# Side-chain replacements in a minibinder against very short patch repair endonuclease

The target is the very short patch repair endonuclease of Gammaproteobacteria.

Target sequence: MADNHNSETRSRNMRAIKSSDTSIEKKVEKIIQGLGVSYRKQVADLPGKPDFVIDEYKAILFVHGCFWHGHKCYMFNPPATRREFWLKKIKYNINRDNAVINTLLDLDWKILIIWGCSLNGKYKLSDRDLSERIEEWLCEDYLCVEIDYKGIHQVYF

Starting binder: MSEEGKKLYEEYKAMTDEQLDEAGSALFDAYKEDPNDPEVKFKAFVYEIALHDRRLEKKAAAQ

Structure prediction before any mutation:
């Protein structure tokens, strides 16, 4: 009997959570839409459950928060409380990310990692810059690149 | 940032260092299990901003 009330509350809460998905993924999605390519979102059937897949280019995009994925930039500030504990947690994520990337590269996917510092904060790139760098990656023969606040860089494994 | 994001940010900002650390640890465990869960991604994004701002506040206070 009380479950109808709780179910409706949970349904409303889930919709609110989804509508407030991180603005950085939505920003990337709008840029991809502006490029006019077909894409899939939050693809659960691939290693790492990529944020975006552009099948026409056999291309995968990951949108990563700098703290959680260990991007060594001004946004990477592990808590001073239990710093070694946090560095171990972040290293776990880095190791998982590297394993996922290697697996996808072995399956002939090209990969872009877009870091949060390029999407949000004082030094974020403009939408125009992001669009141009993403299009450059799609059209070039670069297998694994990242975009951070400094621009686009090849990643070598 | 959404209204829910601003509210969550203020909750993180009001925490002590120990409370924020505990919240971050619990969030990390959820993030580790599924980093693409929309709720987890939302909280992780807000947490990262709050953590960065706390560092800046502490740096300014140490000057």
């Amino acid at each position: 009997m009380a479950d109808n009330h709780n179910s409706e509350t949970r349904s409303r809460n889930m919709r609110a959570i989804k509508s407030s998905d991180t603005s950085i993924e939505k920003k990337v999605e709008k840029i991809i839409q502006g490029l006019g390519v077909s894409y899939r979102k939050q693809v659960a059937d691939l290693p790492g459950k990529p944020d975006f897949v552009i099948d026409e280019y056999k291309a995968i995009l990951f949108v990563h928060g700098c703290f959680w994925h260990g991007h060594k930039c001004y946004m990477f500030n592990p808590p001073a409380t239990r710093r070694e504990f946090w560095l171990k947690k972040i290293k776990y994520n880095i190791n998982r990310d590297n394993a996922v990337i290697n697996t996808l590269l072995d399956l002939d996917w090209k990969i872009l990692i877009i870091w949060g510092c390029s999407l949000n904060g004082k030094y974020k790139l403009s939408d125009r810059d992001l669009s141009e760098r993403i299009e450059e990656w799609l059209c070039e023969d670069y297998l694994c690149v990242e975009i951070d606040y400094k621009g686009i860089h090849q990643v070598y494994f | 940032m959404s209204e829910e994001g601003k509210k969550l940010y203020e909750e993180y900002k009001a925490m002590t260092d120990e409370q924020l650390d505990e919240a971050g640890s619990a969030l990390f465990d959820a993030y580790k299990e599924d980093p693409n869960d929309p709720e987890v991604k939302f909280k992780a994004f807000v947490y990262e901003i709050a953590l960065h701002d706390r560092r800046l506040e502490k740096k300014a206070a140490a000057q």

All structures and binding outcomes described here are computed predictions rather than measurements.

## 1. D21N

The first variant replaces Asp21, in the binder's second helix, which forms a salt bridge with target Arg82 and a hydrogen bond with Trp86. D21N is predicted to leave binding about unchanged, so the starting design remains the template, the best design so far. Asn21 loses the salt bridge but hydrogen-bonds to target Thr81 and Trp86, which may compensate.

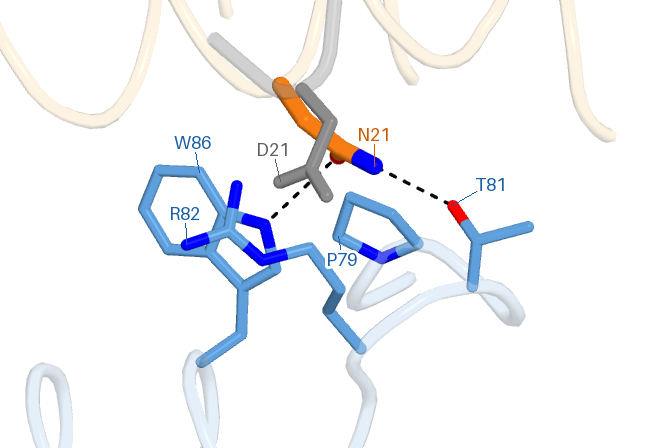
D21N beside target Thr81, Arg82 and Trp86, with the old side chain gray, the new one orange and target residues blue. In every panel, a dashed line is a polar contact in that particular model; the text counts only contacts that most of the models share.

## 2. F42L

Phe42, in the binder's third helix, only grazes target Thr22. The computed effect of F42L is neutral, and the template stands. Leu42 has no persistent contact, while binder Phe45 loses target Asn120 and binder His52 loses its hydrogen bond to the target's Tyr74 backbone. These interactions appear to contribute little.

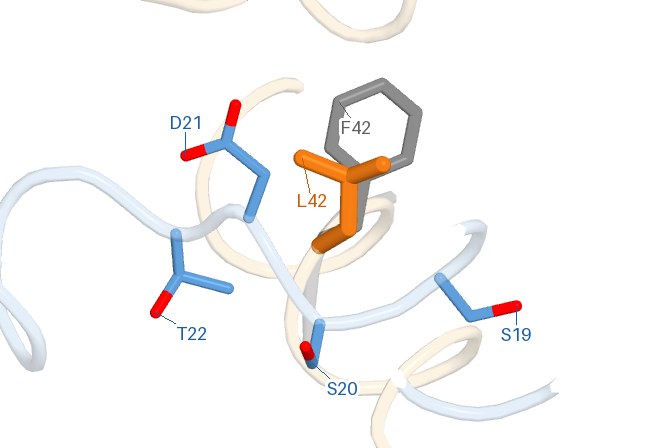
F42L with target Ser19, Ser20, Asp21 and Thr22.

## 3. S25R

Ser25, in the binder's second helix, rests against target Phe85. Should S25R be made, recognition is expected to deteriorate, so serine stays. Arg25 reaches target Phe85 and Trp86 but lies close to Arg82, where repulsion between positive charges probably outweighs the added packing. The salt bridge from binder Asp29 to target Lys89 also disappears, as does the hydrogen bond from binder Arg55 to target Asn77.

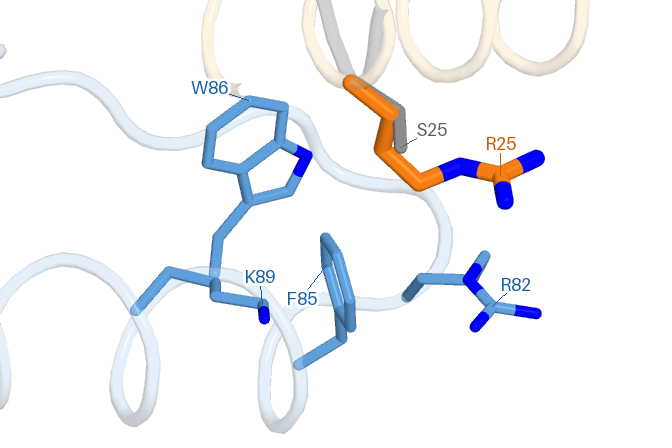
S25R with target Arg82, Phe85, Trp86 and Lys89.

## 4. S25M, F28M and P35Q

In the binder's second helix, Ser25 touches target Phe85, and Phe28 touches target Trp68, Lys89 and Asn93; Pro35, in the following loop, meets target Arg96. Together, S25M, F28M and P35Q are predicted to help binding, and this variant becomes the template.

Met25 lies against target Arg82, Phe85 and Trp86, and Met28 against target Trp68, Trp86 and Lys89, whereas Gln35 makes only glancing contacts. Target Lys89 loses its salt bridge to binder Asp29 and now sits near binder Lys32. Flexible, nonpolar methionines plausibly suit this aromatic surface, although the variant cannot separate the replacements.

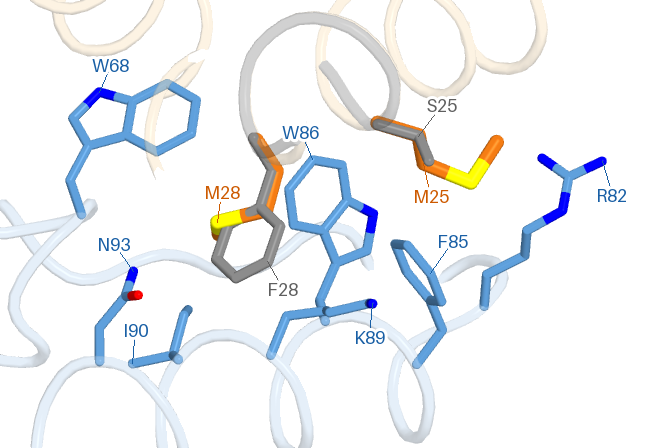
F28M and S25M with target Trp68, Arg82, Phe85, Trp86 and Lys89.

## 5. E48I

Glu48, in the binder's third helix, hydrogen-bonds to the backbone of target Cys66 and Phe67 and contacts Gly65, Phe67 and Met75. The modelled effect of E48I is strongly unfavorable, and glutamate is retained. The variant cannot be placed reliably on the target, so its contacts are unknown. An isoleucine side chain cannot accept hydrogen bonds and would probably leave these backbone groups without a partner.

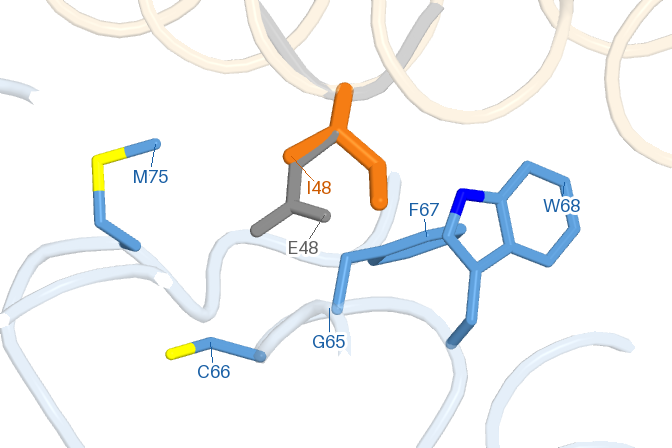
E48I, laid onto the earlier design's pose, with target Gly65, Cys66, Phe67 and Met75.

## 6. K32L

Lys32, in the binder's second helix, touches target Tyr92, bonds through its backbone to Arg96 and lies near the like-charged Lys89. With K32L, recognition is predicted to improve, and the replacement joins the template.

Leu32 keeps the backbone bond and settles against target Lys89 and Asn93. Binder Asp29 regains its salt bridge, although binder Asn36 loses a hydrogen bond to the target's Lys49 backbone. Exchanging repulsion for nonpolar packing beside target Lys89 is the likely benefit.

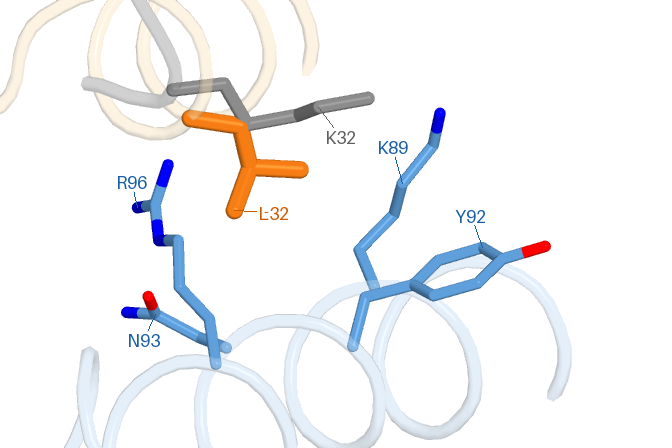
K32L with target Lys89, Tyr92, Asn93 and Arg96.

## 7. N36Q

The binder's loop residue Asn36 leans on target Lys49. N36Q makes no appreciable difference to predicted binding and is set aside. Gln36 keeps the contact and restores the hydrogen bond to that residue's backbone, suggesting that this bond brings little net benefit.

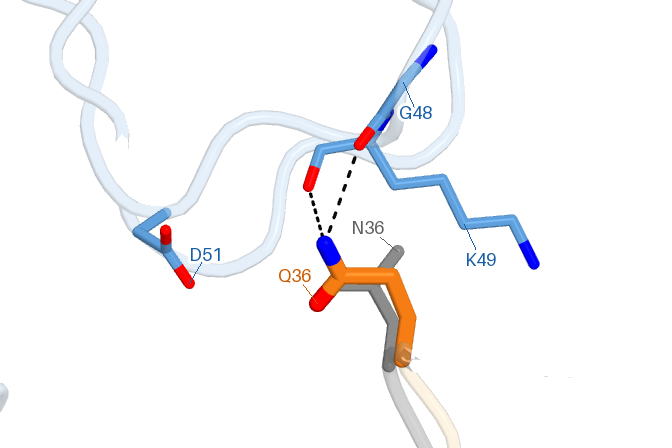
N36Q with target Gly48, Lys49 and Asp51.

## 8. R55H

Arg55, in the binder's third helix, hydrogen-bonds to the backbone of target Asn77 and Pro78 and contacts Asn77 and Pro79. The computed effect of R55H is favorable, and it is carried forward. His55 confines its packing and hydrogen bonding to target Asn77. The contacts alone do not explain the gain, though a shorter side chain may lose less freedom on binding.

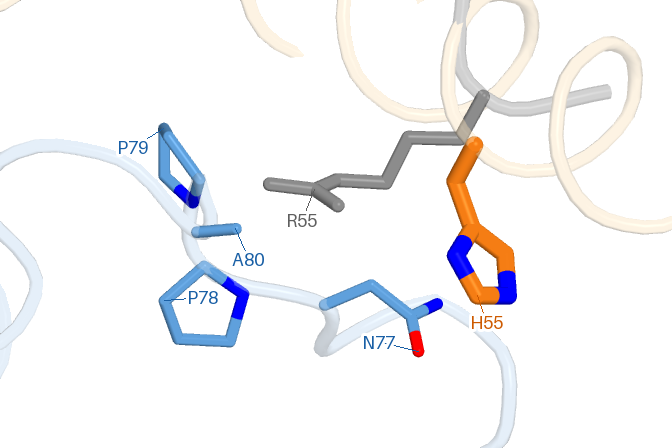
R55H with target Asn77, Pro78 and Pro79.

## 9. E3Q

Glu3, in the binder's first helix, has no lasting contact with the target. Should E3Q be made, recognition is expected to continue essentially unaltered, so the template stands. Gln3 likewise finds no partner, consistent with a position outside the interface. Binder Lys41 loses its packing against target Glu25 without evident cost.

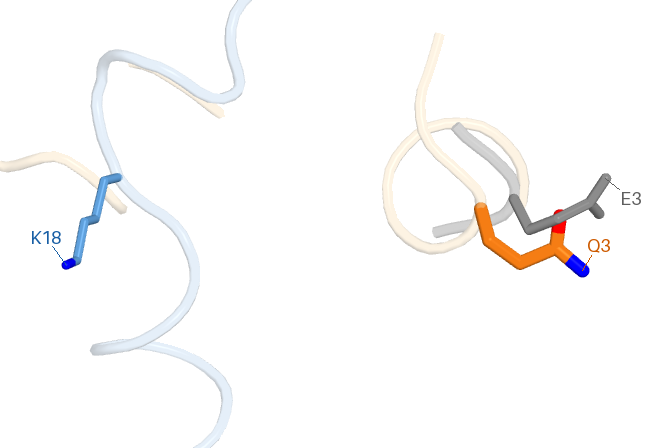
E3Q with target Lys18.

## 10. M28F

Binder Met28 sits against target Trp68, Trp86 and Lys89, and M28F restores the starting residue. The replacement is predicted to hurt binding and is not kept.

Phe28 retains those partners and adds target Ile90 and Asn93, but binder Asp21 loses a hydrogen bond to target Thr81. The rigid ring may fit less comfortably despite touching more. This isolated comparison suggests that F28M contributed to the gain in variant 4.

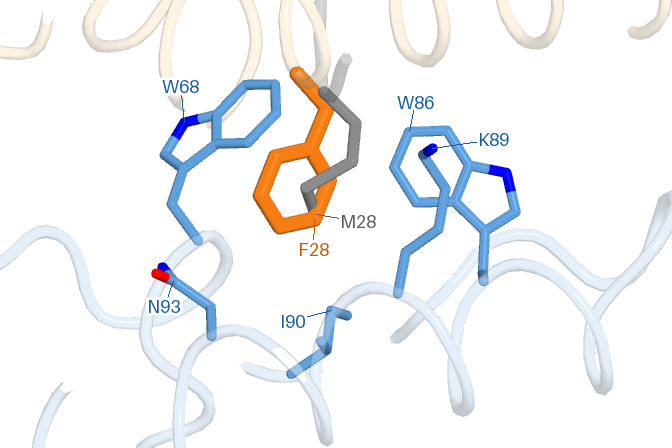
M28F with target Trp68, Trp86, Lys89, Ile90 and Asn93.

## 11. E18D

Glu18, in the binder's second helix, forms a salt bridge with target Arg82. The modelled effect of E18D is neutral, and glutamate remains. The shorter Asp18 has no stable target contact. The bridge may be worth little because water competes for both charges.

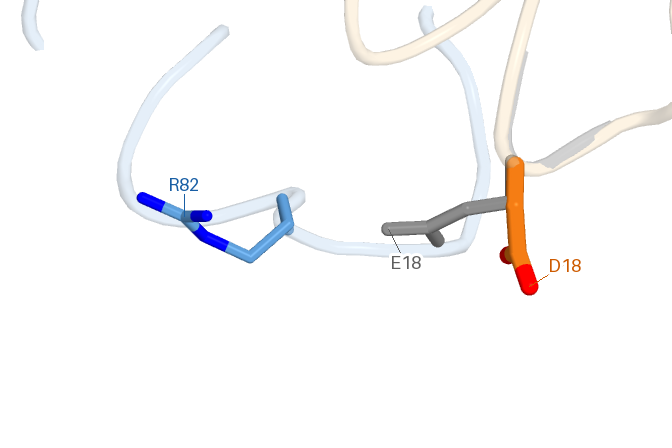
E18D with target Arg82.

## 12. M28V

This variant returns to binder Met28 and its contacts with target Trp68, Trp86 and Lys89. With M28V, recognition is predicted to deteriorate, so methionine stays.

Val28 keeps these partners and adds target Phe85, but binder Met25 loses target Trp86, and the bond from binder Asp21 to target Thr81 again disappears. Since both a short branched residue and an aromatic one fare worse, the site probably favors methionine's reach and flexibility.

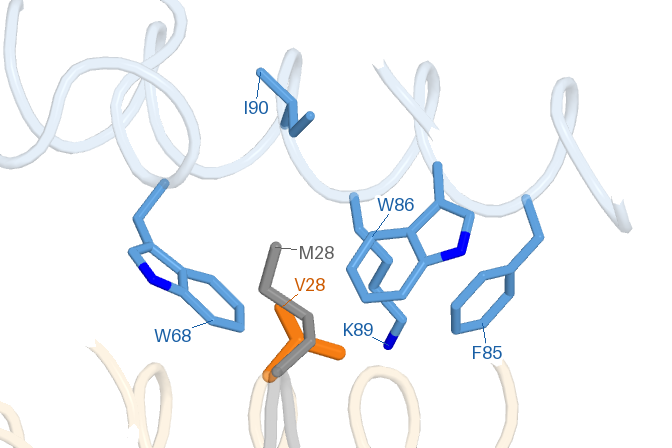
M28V with target Trp68, Phe85, Trp86 and Lys89.

## 13. F45H

Phe45, in the binder's third helix, lies against target Ile24. F45H is not predicted to change binding appreciably, and the template is retained. His45 merely brushes target Ser23, Ile24 and Asn120, which suggests that close hydrophobic packing here is dispensable.

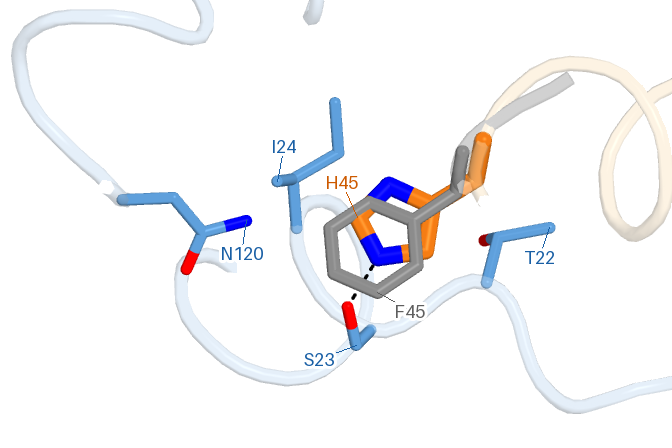
F45H with target Ser23, Ile24 and Asn120.

## 14. G24K

Gly24, in the binder's second helix, makes faint contact with target Trp68 and Trp86. The computed effect of G24K is strongly unfavorable, and glycine stays. No dependable bound arrangement emerges. Glycine probably lets the helix approach the tryptophans closely, leaving no room for a long, charged side chain; sparse contacts need not mean free space.

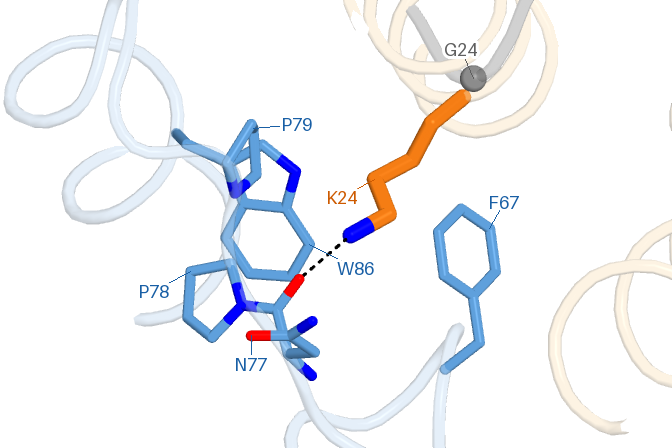
G24K with target Phe67, Asn77, Pro78, Pro79 and Trp86.

## 15. Y31L

Tyr31, in the binder's second helix, contacts target Trp68 and His69 and hydrogen-bonds to the latter. Y31L is predicted to help binding and enters the template.

Leu31 keeps target Trp68, gives up His69 and bonds through its own backbone to Arg96. Binder Met28 gains target Asn93, binder Gln35 meets target Gly48, and binder Asp34 forms a salt bridge with target Lys49. The smaller side chain may let the helix end and loop settle closer. Binder Asp21 loses its bond to target Thr81 here too, so that loss alone is unlikely to explain the results at position 28.

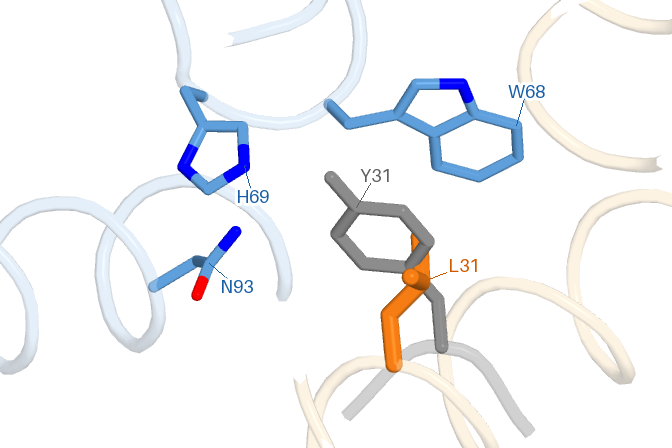
Y31L with target Trp68, His69 and Asn93.

## 16. E39L

Glu39, in the binder's third helix, has no consistent partner on the target. E39L leaves predicted binding about the same and is not adopted. Leu39 does reach target Met14 and Ile17, but this nonpolar contact outside the main site apparently adds little.

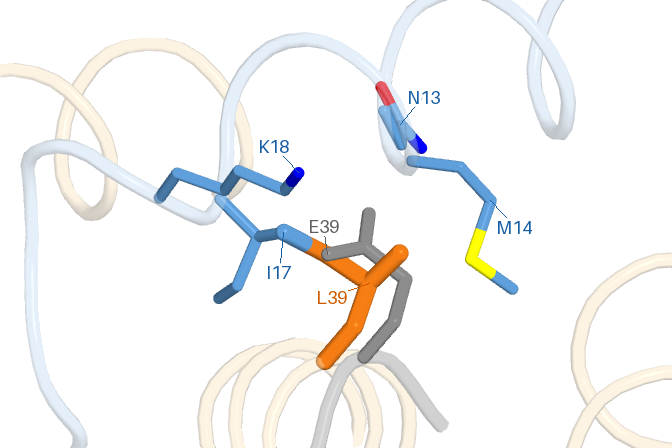
E39L with target Met14 and Ile17.

## 17. E39R, Y47V and E48N

These replacements all lie in the binder's third helix. Glu39 lacks a regular partner, Tyr47 touches target Trp68, and Glu48 bonds to the backbone of target Cys66 and Phe67. Their combined effect is predicted to be strongly unfavorable, and the template stands.

Arg39 remains unengaged, Val47 keeps target Trp68, and Asn48 touches target Phe67 and Trp68 without the backbone bonds. The binder seems to shift: its Leu27, Phe45 and Leu51 lose target Trp68, Ile24 and Pro79, respectively, while its Met1 and Tyr9 meet target Asp21 and Asn13. Given E48I, losing Glu48 is a plausible cause, but the other replacements may contribute.

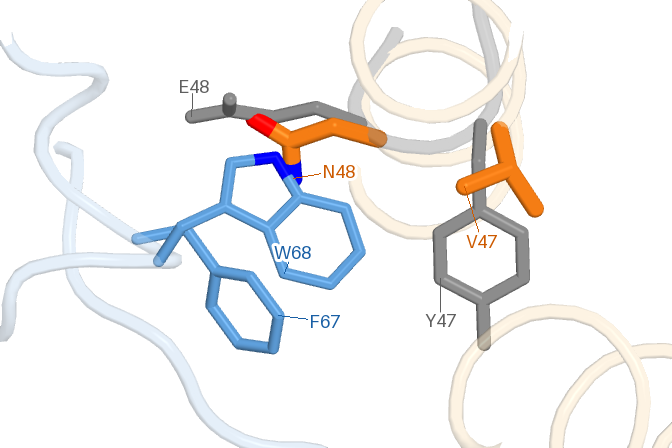
E48N and Y47V with target Phe67 and Trp68, the old binder laid onto the new pose.

## 18. E4L

Glu4, in the binder's first helix, rests on target Lys18. Should E4L be made, recognition is expected to remain much the same, and the replacement is left out. Leu4 makes no sustained contact, while binder Phe45 gains target Asn120. Both changes are probably peripheral.

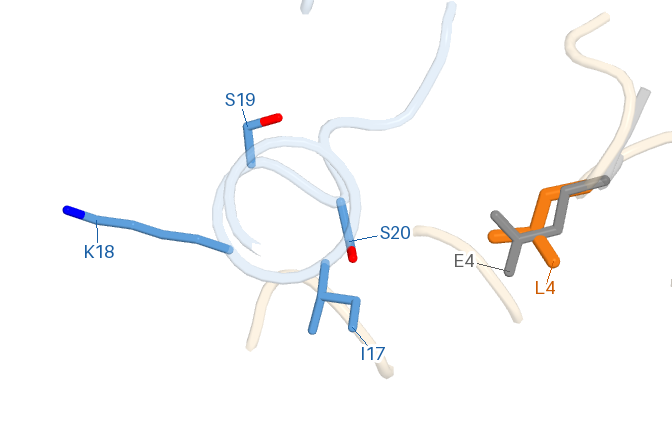
E4L with target Ile17, Lys18, Ser19 and Ser20.

## The resulting design and the target's preferences

The best design overall is variant 15, which carries S25M, F28M, Y31L, K32L, P35Q and R55H. It is predicted to bind far better than the starting design, and its interface is modelled with confidence.

Final binder: MSEEGKKLYEEYKAMTDEQLDEAGMALMDALLEDQNDPEVKFKAFVYEIALHDRHLEKKAAAQ

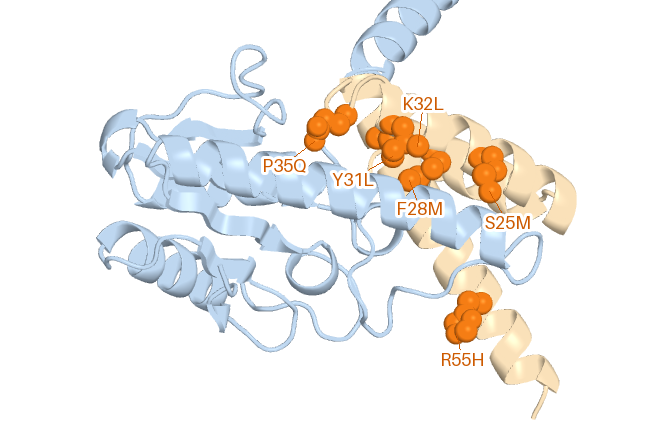
The final complex, with the target pale blue, the binder pale orange and side chains that differ from the start as orange spheres.

The predictions favor an interface carried by the binder's second and third helices. On the second, they favor glycine at position 24, methionine at 28 against target Trp68 and Trp86, and leucines at 31 and 32. Binder Met25 covers target Phe85 and Trp86, although neither its contribution nor that of Gln35 is isolated. Around this nonpolar patch, binder Asp21, Asp29 and Asp34 pair with target Arg82, Lys89 and Lys49, though neutral asparagine serves about equally at 21.

On the third helix, the predictions favor glutamate at 48, bonded to the backbone of target Cys66 and Phe67, and histidine at 55 beside target Asn77. Binder Lys41, Ala44, Leu51 and His52 also contact the target, but their alternatives are untested.

The models argue most strongly against lysine at binder position 24 or giving up Glu48. They also disfavor phenylalanine or valine at 28, and positive charge at 25 or 32, near target Arg82 and Lys89. The single replacements tried at binder positions 3, 4, 18, 36, 39, 42 and 45 scarcely alter predicted binding, so fit around the target's aromatic residues and backbone appears to matter more than extra contacts at the margins.